Reading the interface between a minibinder and an RNA-binding protein

Our target is an RNA-binding protein, or possibly one domain of it. Its site consists mostly of strands and loops, with a small contribution from a helix.

Target sequence: MQLLISNLPVDTSNEDVLQLLTEQLGAPAPVEVKVEAGDAGRNAIAYIRYPADTPATLGKVLDDKISGLHYKGHDLDAAVTHNFKD

Starting minibinder, 92 residues: SNKVKDLRSEDDVLAYVKDKIESNREHFTDELIESFLNLIRSAFEEGREEGFRRALEILVEDGRKFAKGLPKKYRHARVVLRAILNKIEKLI

Structure prediction before any mutation:
Amino acid sequence: MQLLISNLPVDTSNEDVLQLLTEQLGAPAPVEVKVEAGDAGRNAIAYIRYPADTPATLGKVLDDKISGLHYKGHDLDAAVTHNFKD
Amino acid sequence: SNKVKDLRSEDDVLAYVKDKIESNREHFTDELIESFLNLIRSAFEEGREEGFRRALEILVEDGRKFAKGLPKKYRHARVVLRAILNKIEKLI
Repeated sequence: MQLLISNLPVDTSNEDVLQLLTEQLGAPAPVEVKVEAGDAGRNAIAYIRYPADTPATLGKVLDDKISGLHYKGHDLDAAVTHNFKD
Repeated sequence: SNKVKDLRSEDDVLAYVKDKIESNREHFTDELIESFLNLIRSAFEEGREEGFRRALEILVEDGRKFAKGLPKKYRHARVVLRAILNKIEKLI
């Protein structure tokens, strides 16, 4: 299962995203987190991967918790996505 | 897999974008898909005299405005489109 988080602060690190997921939101640790610059460097986007056998309910719960979340001055968006491996 | 660095024409870009949208079809309506594909075609029309790189610059700029203007009910499509545009921007 792949999750994308958009509109993160521009200086967001992989560790910041990991802490957001596991400590703030209580999610299991993902198998991969990759953060890239977004919108011409005005924000960041995180590509998050969970195991292929991850229940679809985790993706829905994380989408519901993250979409519209106010995080360090930014309102986040999230989506369960496919086919965005580098 | 279709890598962004292999894109060399309008048809390559359309095929790449169609593949990404179809993989994420649950987040799109037919109307959104057609609107975004028309935006791509328009970017290549406008950039035709100046070349492929200029068409990609137009596409990314206009695509980001399109995604930003989407209603909240299409927030998932917005996330997908922004990811597509970020991948395309790496060619510029």

Binder helix 1 runs along the target from Val80 to Phe84. Helix 4 crosses the strands bearing target Leu4, Tyr47 and Ala79, while helix 3 reaches the loop at target Asp39. All structures and outcomes here are computed, not measured. Each mutant is built from and compared with the current lead, initially the starting design.

How does His27Leu affect the thermodynamic favourability of binding? It is predicted to be unaffected. In binder helix 1, His27 hydrogen-bonds to the backbone of target Val80, which leucine only grazes. Binder Glu26 also loses its bond to target His82, so both bonds seem dispensable.

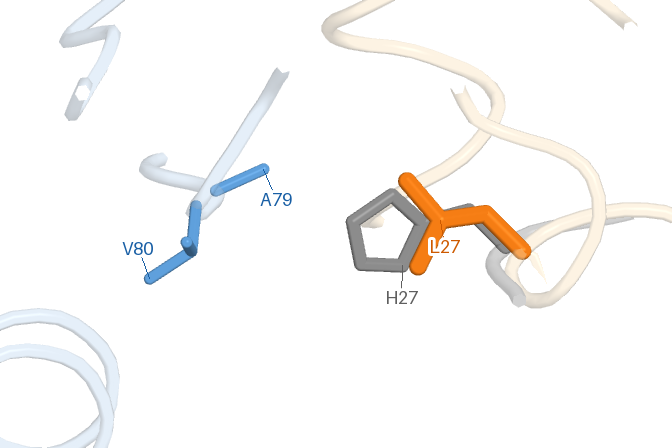
His27Leu beside target Ala79 and Val80, with the old side chain gray, the new one orange and target residues blue. Dashes in these pictures mark polar contacts in a single prediction; a bond that most other predictions lack is treated as absent in the text.

Would the Lys3Asn mutant outcompete the current lead? Plausibly not; the predictions are evenly matched. Position 3 lies in a binder loop, where neither side chain keeps in contact with the target.

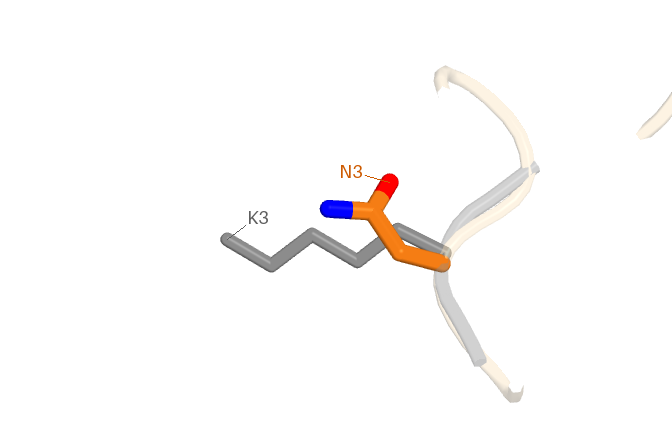
Lys3Asn, with no target residue close enough to draw.

Would you expect Glu89Arg to help the binder engage the target? No, modelled engagement seems unaffected. Glu89, in binder helix 4, merely brushes target Ala40, and arginine finds no lasting partner, so the charge reversal apparently has little to disturb.

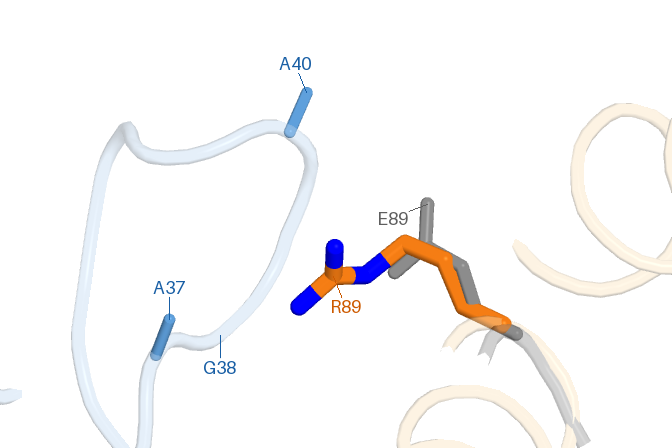
Glu89Arg near target Ala37, Gly38 and Ala40.

Does the Lys20Trp mutant bind more tightly than the current lead? No, it is predicted to bind less tightly. Lys20, in binder helix 1, hydrogen-bonds to target Asn83 and rests against both Asn83 and Phe84. Tryptophan lies against target Lys85 instead, as do binder Tyr16 and Asp19, while binder Asp19 and Ser23 let go of Asn83. The bulky ring seems to force a poorer fit with this target loop.

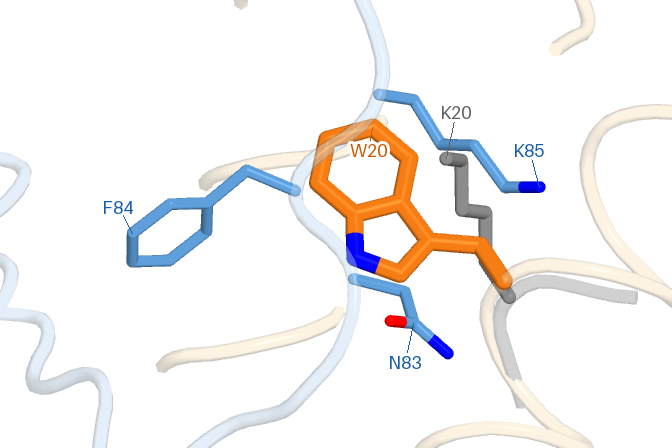
Lys20Trp with target Asn83, Phe84 and Lys85.

Up, down, or flat: binding after Lys20His? Flat, by prediction. The hydrogen bonds from binder positions 19 and 20 to target Asn83 disappear, but histidine stays against target Phe84, and binder Ser23 keeps its hold. Tryptophan preserves neither of those contacts, which may explain the difference.

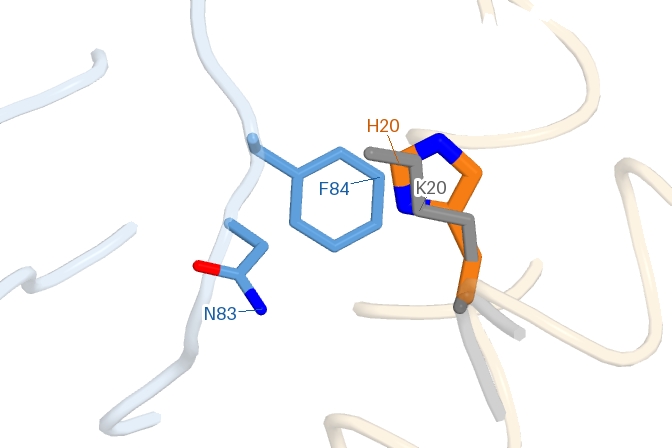
Lys20His with target Asn83 and Phe84.

Could you tell me whether Ser23Asp improves affinity? Computed affinity holds steady. Like serine, aspartate in binder helix 1 touches and hydrogen-bonds to target Asn83. Binder Asp19 and Lys20 lose their bonds to that side chain at no apparent cost, with Lys20 still bonded to its backbone.

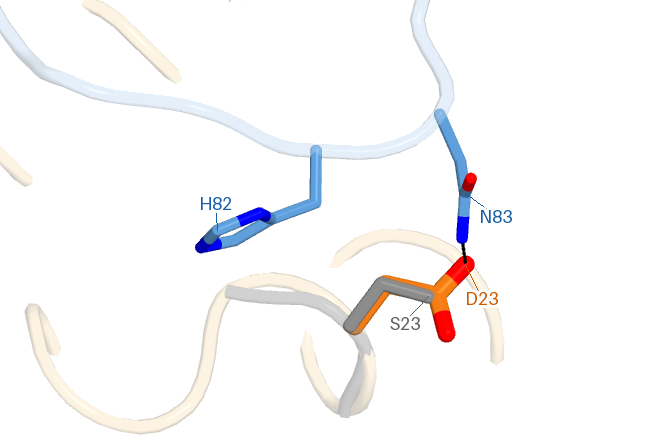
Ser23Asp beside target His82 and Asn83.

What does Arg78Asn do to the favourability of binding? The prediction is essentially unchanged. Arg78, in binder helix 4, forms a salt bridge with target Asp77, whereas the shorter, neutral asparagine makes no stable contact. Perhaps the bridge barely repays the cost of drawing its charges out of water.

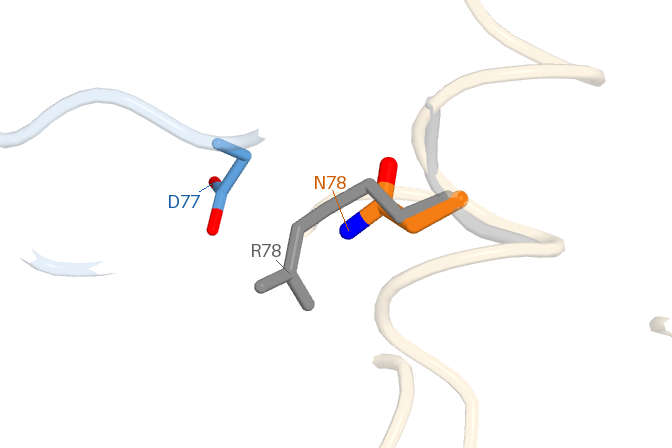
Arg78Asn with target Asp77.

Would Asn24Leu outcompete the current lead? No, it is predicted to lose by a wide margin. Asn24, in binder helix 1, fits against target Thr81 and His82 and hydrogen-bonds to the His82 backbone. Leucine touches target Val80 and Thr81, but its side chain cannot make that bond. Binder Asp19 and Lys20 also lose their bonds to target Asn83. Since Lys20His sheds those harmlessly, the missing amide at position 24 is the likelier cause.

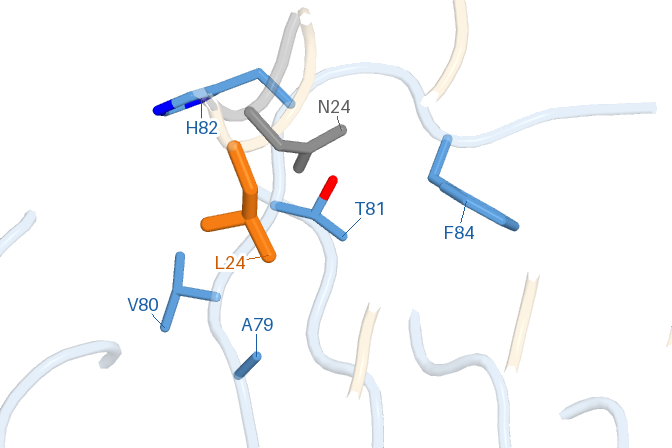
Asn24Leu among target Val80, Thr81, His82 and Phe84.

Should Glu46Lys help the binder engage the target? Yes, it is expected to help, and this mutant becomes the current lead. Neither residue at this position in binder helix 2 holds a target contact, so the contacts do not explain the gain. A longer-range attraction to the acidic target is only a possibility.

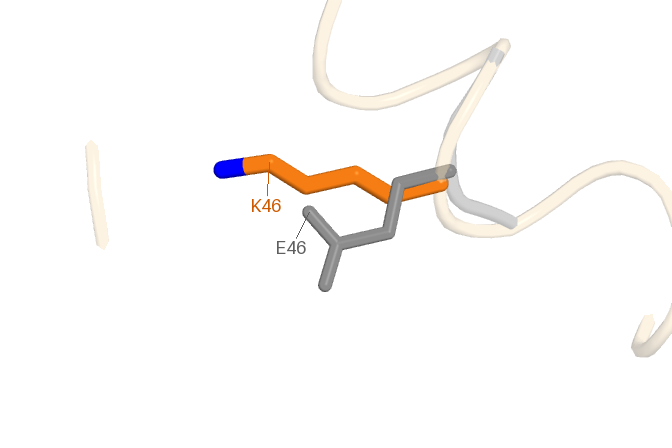
Glu46Lys, with no target residue near enough to show.

Does His27Pro make binding tighter? No, modelled binding is weaker. Proline loses the bond to the backbone of target Val80, but so does leucine, without penalty. A new contact between binder Lys90 and target Glu36 does not compensate. Proline restricts the backbone and lacks an amide hydrogen, so it may unsettle binder helix 1.

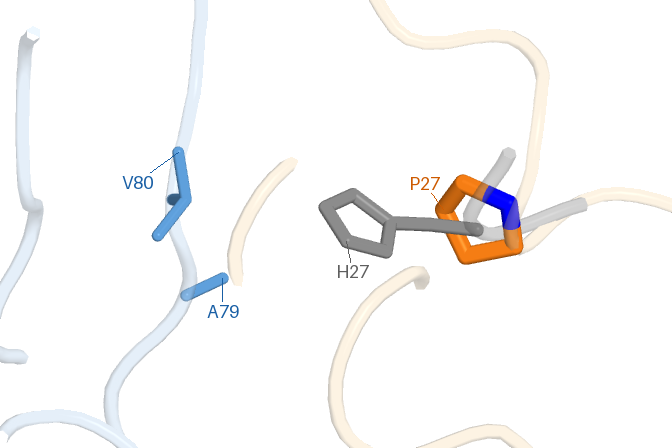
His27Pro near target Ala79 and Val80.

Up, down, or flat after Asn86Gln? Predicted binding goes up, and the mutation joins Glu46Lys in the current lead. From binder helix 4, asparagine scarcely reaches target Ala37, Gly38 and Ile45. Glutamine, one methylene longer, settles against target Glu36, Ile45 and Tyr47 and hydrogen-bonds to Tyr47. Binder Ala83 now also meets Tyr47, and binder Arg64 bonds to the backbone of target Gly38. The extra reach seems to outweigh a lost salt bridge between binder Lys87 and target Glu36.

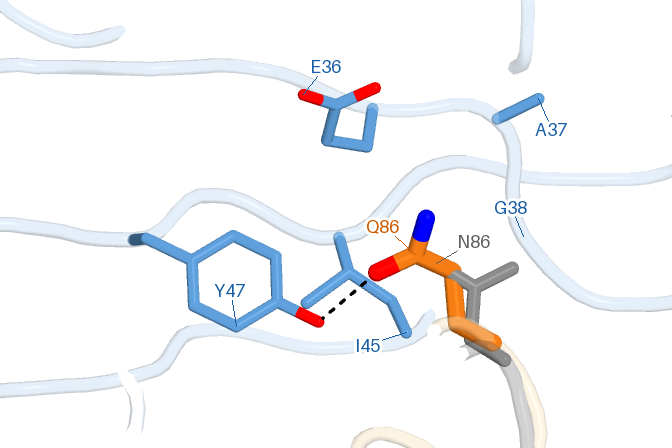
Asn86Gln with target Glu36, Ala37, Gly38, Ile45 and Tyr47.

Would someone kindly say whether Arg64Lys improves affinity? Predicted affinity stays level. Arg64, in binder helix 3, forms a salt bridge with target Asp39 and bonds to the Gly38 backbone, while lysine only skims target Ala40. Binder Arg82 loses its own bridge to Asp39, but binder Gln86 gains bonds to the backbone of target Glu36 and Gly38, possibly balancing the losses.

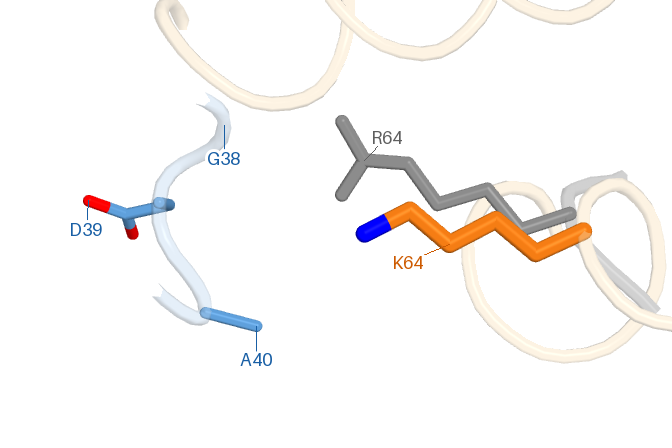
Arg64Lys beside target Gly38, Asp39 and Ala40.

How does the favourability of binding respond to Ala83Leu? It is computed to fall sharply. Ala83, in binder helix 4, nestles against target Tyr47 and Phe84. Leucine keeps Phe84 but trades Tyr47 for target Leu4. Binder Gln86 loses its packing against target Glu36 and Tyr47, despite a new bond to Glu36, and binder Asn24 slips off target Thr81. The larger side chain probably wedges apart surfaces that fit closely around a methyl group.

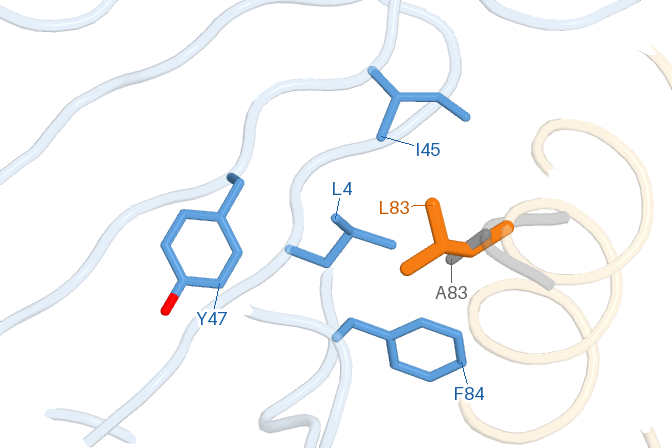
Ala83Leu among target Leu4, Ile45, Tyr47 and Phe84.

Would Arg82Lys beat the current lead to the target? Plausibly not; as modelled, they look evenly matched. Lysine, in binder helix 4, gives up arginine's salt bridge to target Asp39 and only lightly touches target Ser6 and Ile45. Binder Arg64 also loses its bond to target Gly38. Here again, a salt bridge seems to contribute little.

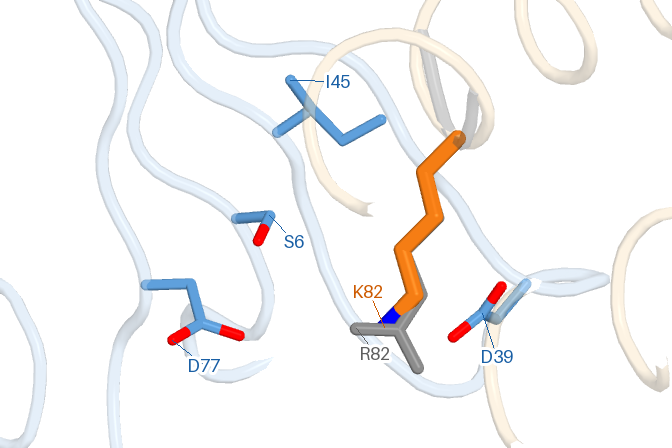
Arg82Lys with target Ser6, Asp39, Ile45 and Asp77.

Would you expect Arg64Tyr to help engagement? Yes, the prediction says it should, and the current lead takes on this mutation too. Tyrosine gives up the salt bridge and the bond to target Gly38, but lies against target Asp39 and hydrogen-bonds to its backbone. Binder Val79 now touches target Ser6, and binder Arg82 bonds to target Ser6 and Asn43, although binder Gln86 loses its packing against target Tyr47. The stiffer aromatic side chain may seat the target loop in a way that also suits helix 4.

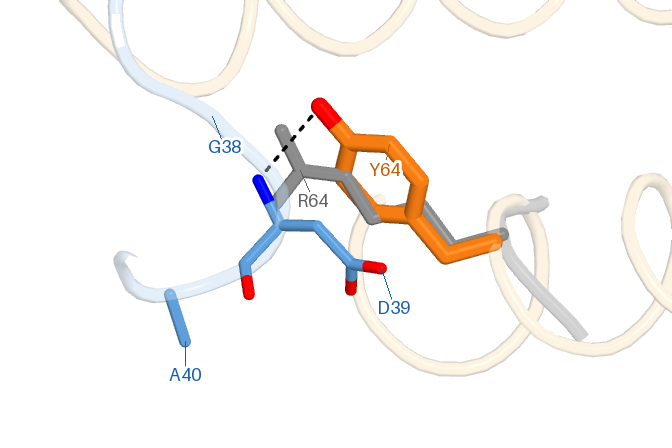
Arg64Tyr beside target Gly38, Asp39 and Ala40.

Does the Ser23Asn mutant bind more tightly than the current lead? No, about as tightly, by prediction. Asparagine keeps serine's contact and hydrogen bond with target Asn83, while binder Asp19 and Lys20 lose their bonds to that side chain. This mirrors aspartate and suggests that several small polar residues can serve here.

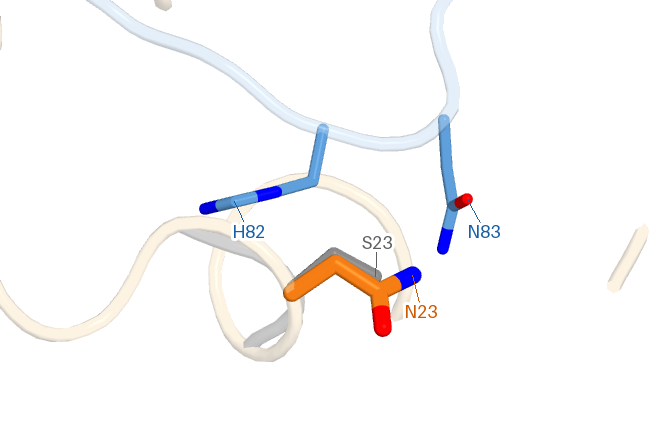
Ser23Asn with target His82 and Asn83.

Up, down, or flat: binding after Lys87Met? The prediction is flat. Lys87, in binder helix 4, leans on target Tyr47. Methionine does the same and also reaches target Phe84, with no evident benefit. The hydrocarbon part of lysine may already supply the useful packing.

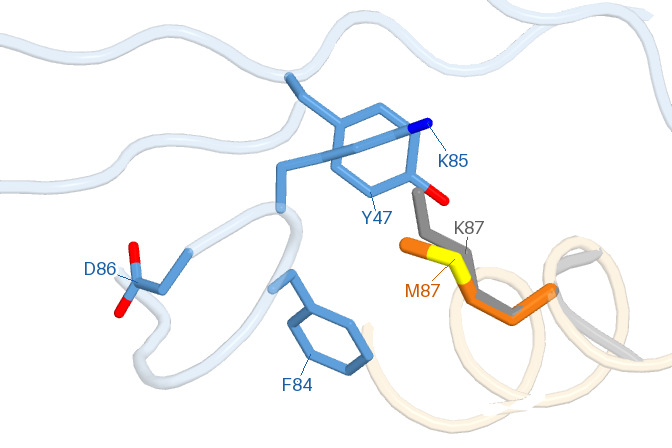
Lys87Met near target Tyr47, Phe84, Lys85 and Asp86.

The best design overall is therefore Glu46Lys/Arg64Tyr/Asn86Gln, with a confidently modelled interface and predicted binding far better than that of the start.

Its sequence: SNKVKDLRSEDDVLAYVKDKIESNREHFTDELIESFLNLIRSAFEKGREEGFRRALEILVEDGYKFAKGLPKKYRHARVVLRAILQKIEKLI

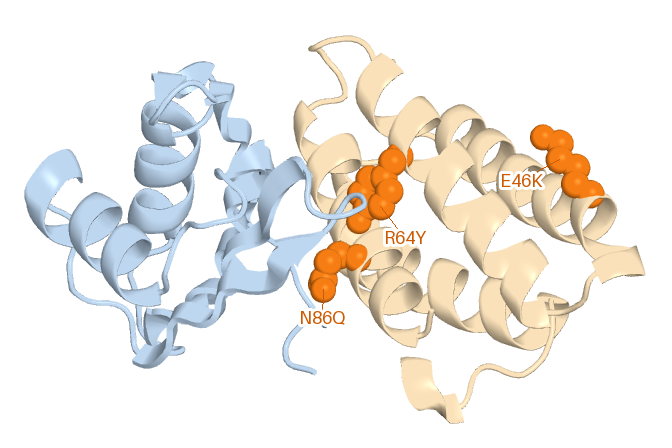
The whole final complex, with the target pale blue, the binder pale orange and the Glu46Lys/Arg64Tyr/Asn86Gln side chains as orange spheres.

What, then, does this target want from a binder? The predictions favour a close fit of helix 4 against its strands. That means a small alanine at binder position 83, against target Tyr47 and Phe84, and a glutamine at 86, long enough to hydrogen-bond to Tyr47. Binder Val79, Val80 and Ile84 provide the surrounding hydrophobic contact, though no mutant tests them. In helix 1, the predictions favour asparagine at 24, bonded to the backbone of target His82, with lysine or histidine at 20 and a small polar residue at 23. They also prefer tyrosine to arginine or lysine at binder position 64, against target Asp39, and lysine to glutamate at 46, for reasons the contacts leave open.

Individual salt bridges from binder positions 64, 78 and 82 look replaceable where tested, and an added contact does not guarantee a gain. The changes to avoid, on these predictions, are added bulk at binder position 83 and a hydrophobic replacement for the amide at 24, followed by tryptophan at 20 and proline at 27.